# Substitutions in a minibinder against a WXG100 family protein

The target was a WXG100 family type VII secretion target protein from Streptomycetaceae, and the sequence used may represent one domain of it. The binding site ran along its helices and took in a connecting loop.

Target sequence: MTSDYMSVETGALDSHARNLSDHADAVRAMRERLLSSLAALGSPWGEGDAYATSFAQWYKPASEKLMDSLQGIADQIGQTHQAVNQASENYKINAAAAE

Starting binder sequence: MSRRVRREIEKLERQNRKKDELKDEAMESLEEILEQLPDEIDKEEMKEIVEEAADENRRVYRRGFLWRVKKLKEEDAQ

Here is the predicted structure of the unmutated complex.
Amino acid sequence: MTSDYMSVETGALDSHARNLSDHADAVRAMRERLLSSLAALGSPWGEGDAYATSFAQWYKPASEKLMDSLQGIADQIGQTHQAVNQASENYKINAAAAE
Amino acid sequence: MSRRVRREIEKLERQNRKKDELKDEAMESLEEILEQLPDEIDKEEMKEIVEEAADENRRVYRRGFLWRVKKLKEEDAQ
């Protein structure tokens, strides 16, 4: 009796895809909460003088880099989600075609 | 050191601690999310990218905070 070891659990691939979408959304939500919470705390170097302005301009690139890195991670998870969906569909097509 | 300057420094210290706590909480949340990802995703590379950006952010922020404190103390000593 032949055993079908070519049976890839499409349910497992689909579950990974849904989990990845949820995880990408979780990172985006965390990023938005962090951004809002940090903005609400204001600037510890003060406001309204040349010193405060210079430090805010110096800090802005570092702050943007952090937020962009979080967005980039969410995007990478989302791109993996798309790739997994494509692989699951390709497998279903190939399996149907083979037998 | 005058009471006005001491209060302002204490406010800045509190803001700095709260910002660090928020960043720490966000990094913990990120680690929990990354731990749940499938093995084919390079979770360690993702973690390193964000940790390095967060560490740089903390260093820049701390330098600005310490500079402001130094400036306030110098003004108070006049």

Target residues H16, L20, H23 and T80 formed one end of the site. The middle was largely aliphatic and included M30, L34, L38, L66, L70 and I73. At the other end, the loop residues G42, P44 and W45 adjoined the aromatic Y51, F55, W58 and Y59. The 78-residue binder met this surface with two helices and the loop between them.

All structures and effects described here were computed, and none came from a binding experiment. Each variant was made from the baseline, meaning the best design up to that point, and was compared with it. Substitutions always refer to the binder.

## 1. V50R and Y61W

Together, V50R and Y61W were predicted to impair binding severely. Both positions lay in helix 2, where binder V50 had rested against target S69, L70 and I73, and binder Y61 against target P44, W45 and Y59. The variant could not be placed reliably on the target, so its contacts were unknown. Arginine may have brought a long, charged chain into a mostly nonpolar patch, and tryptophan may have been too bulky beside the target loop, but the two effects could not be separated. The starting design remained the baseline.

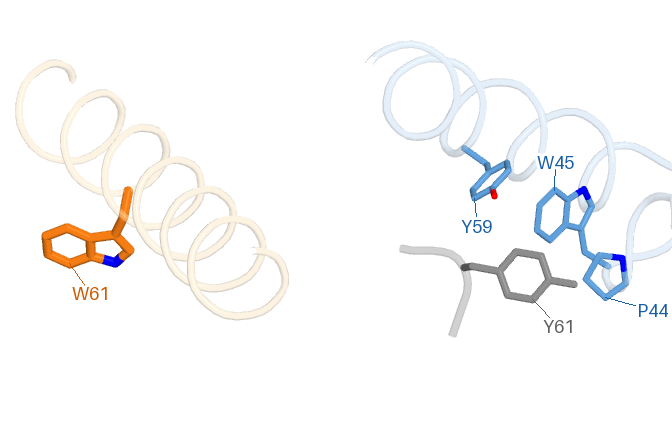
Close-up of Y61W laid onto the earlier design's pose, with the old side chain in gray, the new one in orange and target P44, W45 and Y59 in blue. Only one of the repeated predictions is pictured each time, with dashes for its possible hydrogen bonds; the description keeps to bonds found in a majority of the models.

## 2. I33F

The helix 1 substitution I33F was predicted to impair binding and was not kept. Isoleucine had fitted against target H23, A26 and V27, whereas the phenylalanine variant had no dependable binding geometry. Since both side chains are hydrophobic, the size and flat shape of the ring were a plausible cause.

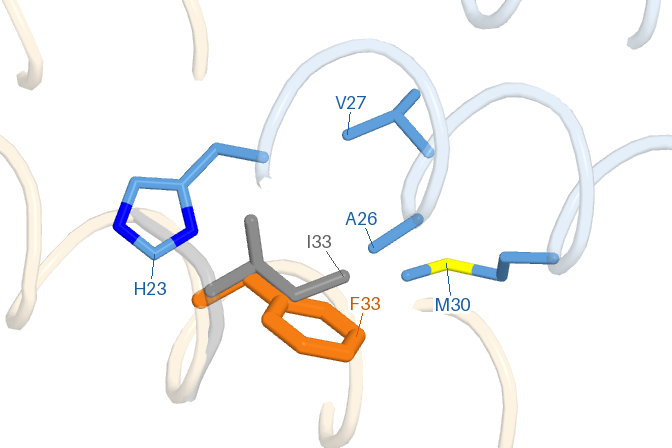
Close-up of I33F with target H23, A26, V27 and M30.

## 3. P38H

In the binder loop, P38H was predicted to improve binding. Proline had touched target H16 and L20. Histidine gave up L20 but stayed against H16 and formed a hydrogen bond with it, which a proline side chain cannot do. Nearby, binder E40 gained its own hydrogen bond to target H16 and a contact with T80, while binder K19 lost a hydrogen bond to the backbone of target L38. Better polar pairing around H16 may have accounted for the gain, and P38H entered the baseline.

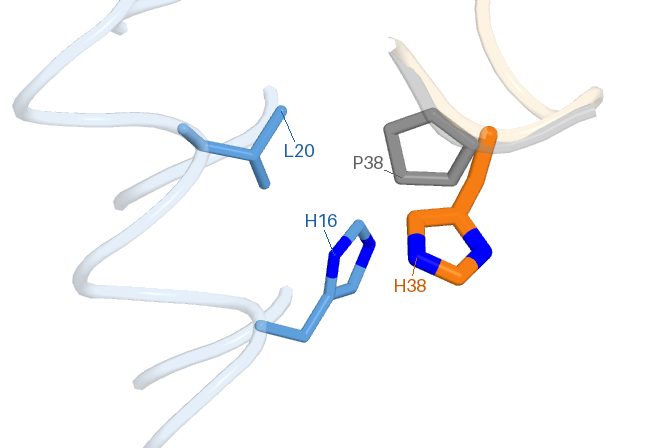
Close-up of P38H with target H16 and L20.

## 4. E40S

E40S, in the same loop, was predicted to impair binding. Serine preserved the hydrogen bond to target H16 but lost the packing that glutamate had made against H16 and T80. This suggested that the reach of the longer side chain mattered beyond the hydrogen bond alone. Distant new contacts, from binder V60 to target W58 and binder W67 to target S54, did not compensate, and E40 was retained.

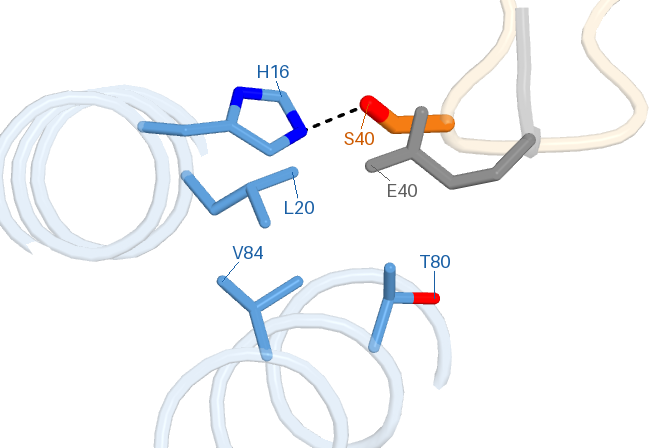
Close-up of E40S with target H16, L20, T80 and V84.

## 5. A26S and L34P

Combining A26S and L34P in helix 1 was predicted to impair binding greatly. Binder A26 had lain against target M30 and L34, while binder L34 had only grazed target I73 and I77. No trustworthy arrangement of the new complex emerged. Proline lacks the backbone amide hydrogen that a helix uses and may have distorted the binder, while serine added polarity opposite nonpolar residues. Either could have contributed, and both were discarded.

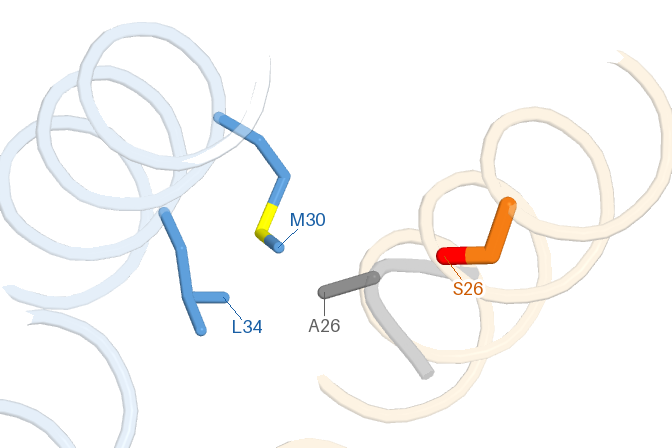
Close-up of A26S laid onto the earlier design's pose, with target M30 and L34.

## 6. L30F and N57I

The variant carrying L30F and N57I was predicted to impair binding sharply. In helix 1, phenylalanine exchanged the leucine's contacts with target V27 and M30 for one with I73. In helix 2, asparagine had touched only target L66, and isoleucine added Y59, A62 and S63. Elsewhere, the hydrogen bonds from binder K19 to the target G42 backbone and from binder E40 to target H16 disappeared, as did the contact of binder L22 with target L38. Such scattered losses suggested a shift in how the binder sat, although neither substitution could be singled out. The baseline stayed as it was.

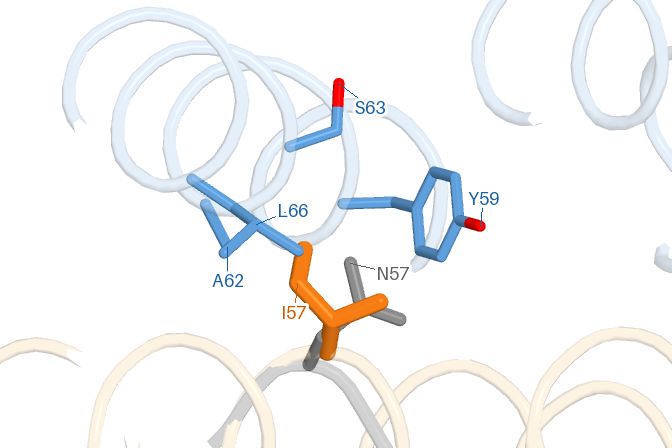
Close-up of N57I with target Y59, A62, S63 and L66.

## 7. M46L

M46L, in helix 2, was predicted to impair binding, so methionine stayed. Both side chains met target I73 and Q76, and the contacts therefore did not explain the result. The flexible, unbranched methionine may simply have followed this surface more closely.

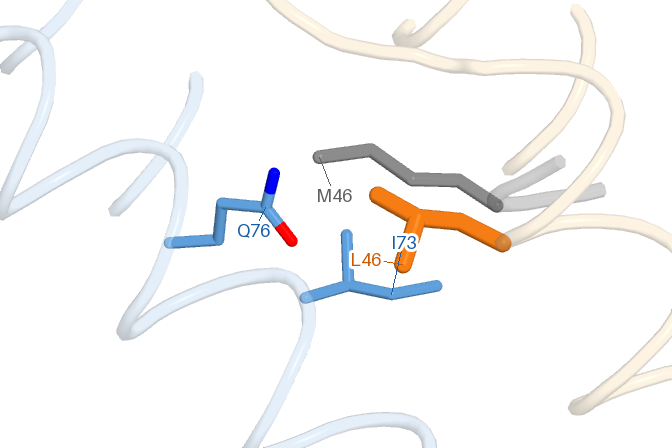
Close-up of M46L with target I73 and Q76.

## 8. K19H

The helix 1 substitution K19H was predicted to improve binding. Lysine had lain along target L38 and L41 and formed a hydrogen bond with the G42 backbone. Histidine kept the L41 contact and bonded to target Y59 instead. The G42 backbone now paired with binder Q15 and Y61, and binder F65 reached target P44. The compact polar ring may have allowed a better network around the target loop, outweighing the loss of the contact between binder L30 and target V27 and of the salt bridge between binder R68 and target D49. K19H joined P38H in the baseline.

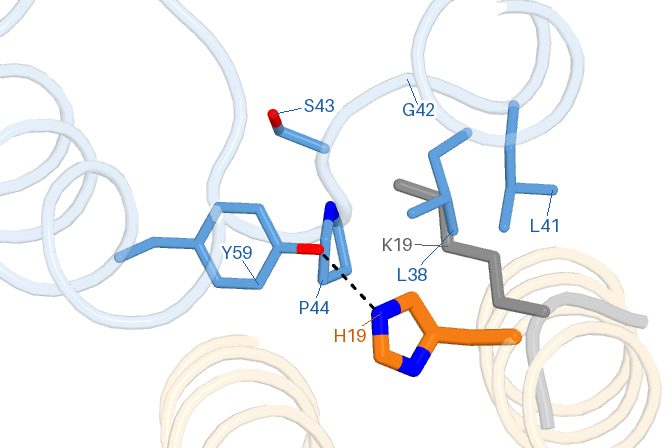
Close-up of K19H with target L38, L41, G42, S43, P44 and Y59.

## 9. G64I

In helix 2, G64I was predicted to impair binding. Glycine had scarcely reached target P44, W45 and F55, whereas isoleucine pressed against these and also W58 and Y59. However, binder Q15 lost its hold on target G42 and P44, and binder L30 left target M30. The added bulk may have wedged helix 1 away from the target, offsetting the extra local packing. Glycine was retained.

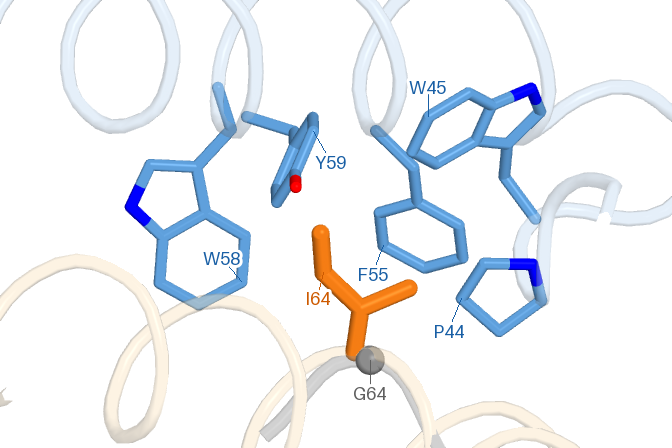
Close-up of G64I with target P44, W45, F55, W58 and Y59.

## 10. A53P and N57H

The helix 2 pair A53P and N57H was predicted to leave binding about the same. Proline kept the alanine's contacts with target K65 and L66 and added S69, which binder V50 ceased to touch. Histidine kept the asparagine's contacts with target Y59 and L66, added L38, A62 and S63, and formed a hydrogen bond with Y59. The broader contact brought no net benefit, and any cost of placing proline in the helix could not be isolated. Neither substitution was carried forward.

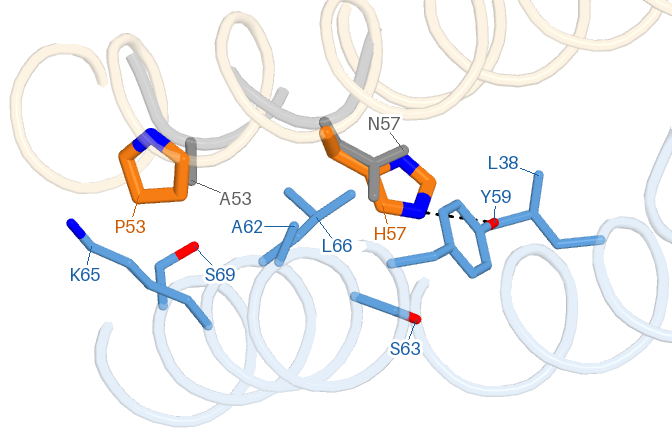
Close-up of N57H and A53P with target L38, Y59, A62, S63, K65, L66 and S69.

## 11. H38P and N57H

Little change in binding was predicted when H38P was combined with N57H. In the binder loop, histidine had touched target H16, and the restored proline touched both H16 and L20, but binder E40 lost its hydrogen bond to H16. Binder H57 made the same expanded contacts as in variant 10. Given variant 3, a gain at position 57 might have balanced a loss at position 38, although N57H was never examined alone. The baseline kept H38 and N57.

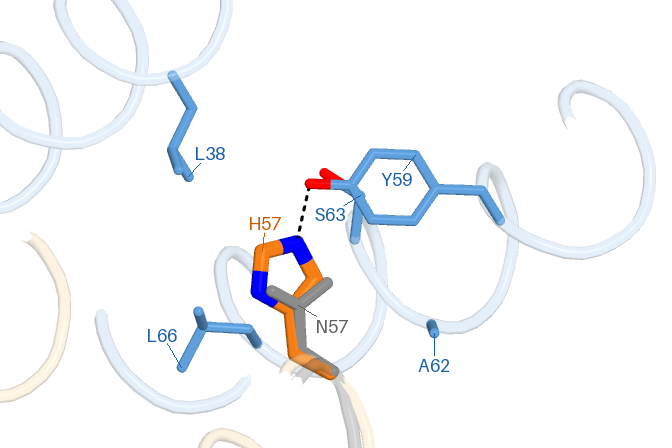
Close-up of N57H with target L38, Y59, A62, S63 and L66.

## 12. L12Q and E40M

L12Q with E40M was predicted to impair binding, and the pair was dropped. In helix 1, glutamine touched target P44 as leucine had, but neighbouring binder Q15 lost its contacts with target G42 and P44. In the loop, methionine lay against target L20 and gave up the glutamate's packing and hydrogen bond with H16, which binder H38 also left. Weaker engagement of H16 would agree with variant 4, but both ends of the interface had changed.

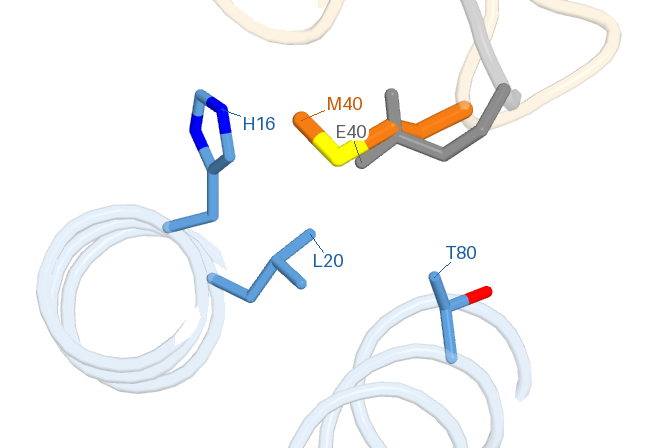
Close-up of E40M with target H16, L20 and T80.

## 13. A26K and Y61L

Introducing A26K and Y61L was predicted to impair binding severely. Binder A26 in helix 1 had touched target L34, and binder Y61 in helix 2 had combined packing against target P44, W45 and Y59 with a hydrogen bond to the G42 backbone. The variant's position on the target was too uncertain to assign contacts. Lysine may have been too long and charged for its nonpolar surroundings, and leucine offered neither the ring nor the hydroxyl of tyrosine. Their shares in the loss were unknown, and the baseline was unchanged.

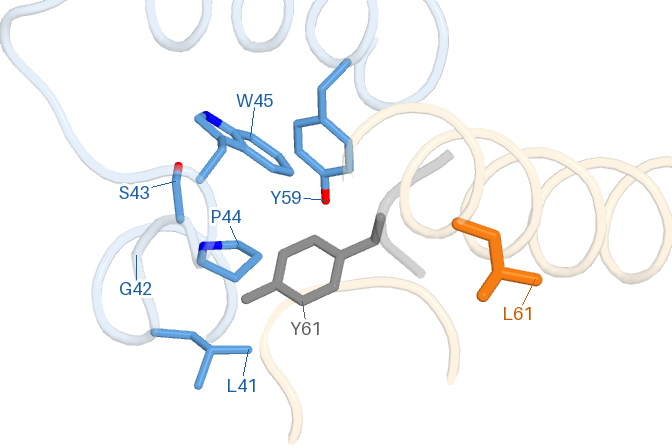
Close-up of Y61L laid onto the earlier design's pose, with target L41, G42, S43, P44, W45 and Y59.

## 14. I33Q and W67M

With I33Q and W67M, predicted binding stayed roughly level. In helix 1, glutamine retained contact with target A26 and V27 and replaced packing against H23 with a hydrogen bond. In helix 2, methionine kept the tryptophan's contact with target Y51 and added F55. Elsewhere there were both gains and losses: binder S29 reached target M30, for example, while binder Q15 left target G42 and P44. These flexible side chains appeared to be tolerated as a pair, but they were not adopted.

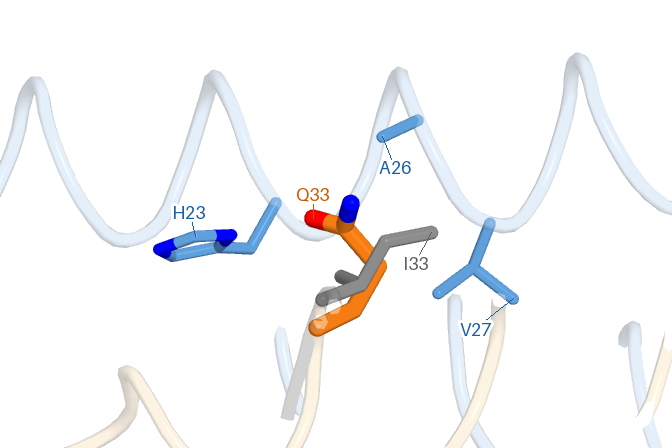
Close-up of I33Q with target H23, A26 and V27.

## 15. R68L

R68L, late in helix 2, was predicted to impair binding. Arginine had rested against target P44 and W45, whereas leucine met W45, Y51 and F55. Binder Y61 lost its hydrogen bond to the target G42 backbone, and binder F65 left target P44. A looser hold on the target loop may have outweighed the added hydrophobic contacts. The salt bridge to target D49 was already absent from the baseline, so its loss was not the explanation. Arginine was kept.

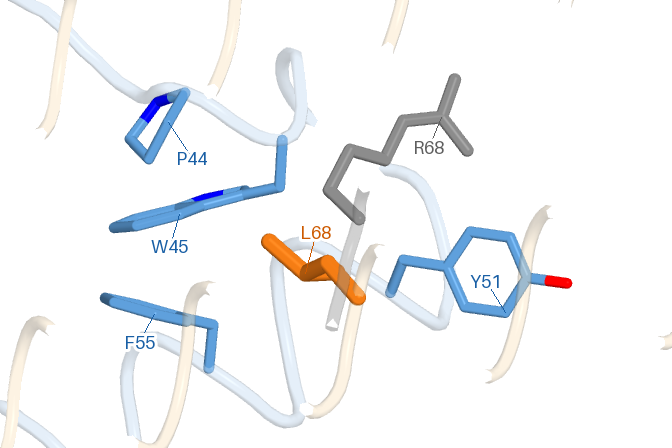
Close-up of R68L with target P44, W45, Y51 and F55.

## 16. K23L and V60I

Together, K23L and V60I were predicted to improve binding. In helix 1, lysine had lain against target L38 and L66, while leucine only brushed L34 and L66. In helix 2, isoleucine met target W58 and Y59 as valine had. Binder E56 and N57 gained contact with target A62, and N57 formed a hydrogen bond with its backbone, although binder Q15 lost its bond to target G42. Removing a charge beside the target's leucines, or slightly enlarging the side chain against its aromatic rings, may have seated helix 2 better. Neither effect was isolated, and both substitutions were kept.

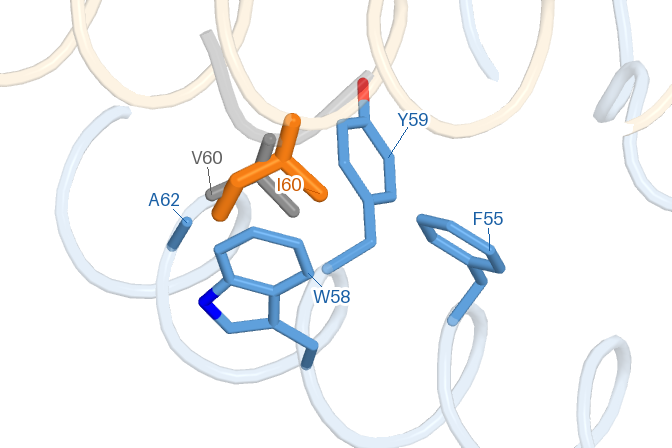
Close-up of V60I with target F55, W58, Y59 and A62.

## Final design and interface preferences

Variant 16 was the best design overall and differed from the start by K19H, K23L, P38H and V60I. It was predicted to bind far better than the starting design, and its interface was modelled with confidence.

Final binder sequence: MSRRVRREIEKLERQNRKHDELLDEAMESLEEILEQLHDEIDKEEMKEIVEEAADENRRIYRRGFLWRVKKLKEEDAQ

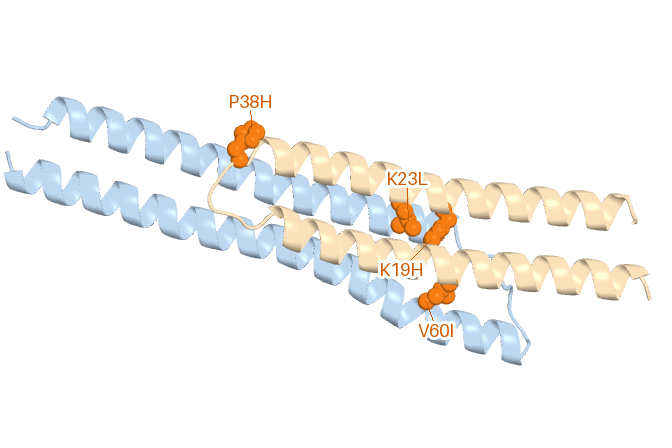
The whole final complex, with the target in pale blue, the binder in pale orange and the side chains that differ from the start as orange spheres.

Along the target's helices, the predictions favored a closely fitting nonpolar face, formed by binder L22, A26, L30, I33, M46, V50 and A53. Methionine was preferred to leucine at position 46 and isoleucine to phenylalanine at position 33, where glutamine was tolerated alongside W67M. Binder L23 and I60 were favored as a pair.

At the ends of the site, the predictions favored side chains that combined packing with hydrogen bonding. Around the target loop, binder H19 bonded to target Y59 and binder Y61 to the target G42 backbone, with glycine preferred to isoleucine at position 64 and arginine to leucine at position 68. Near target H16, the favored binder residues were E40 and H38, although H38 made no direct contact in the final model.

The predictions argued against added bulk at binder positions 33 and 64 and against shortening E40. The largest predicted losses came from paired substitutions that included a charge facing the nonpolar surface, a replacement for Y61, a larger ring at position 30 or a proline in helix 1, so these remained cautions rather than isolated causes. Extra contacts at one position often brought no predicted benefit, especially when hydrogen bonds elsewhere in the interface were lost.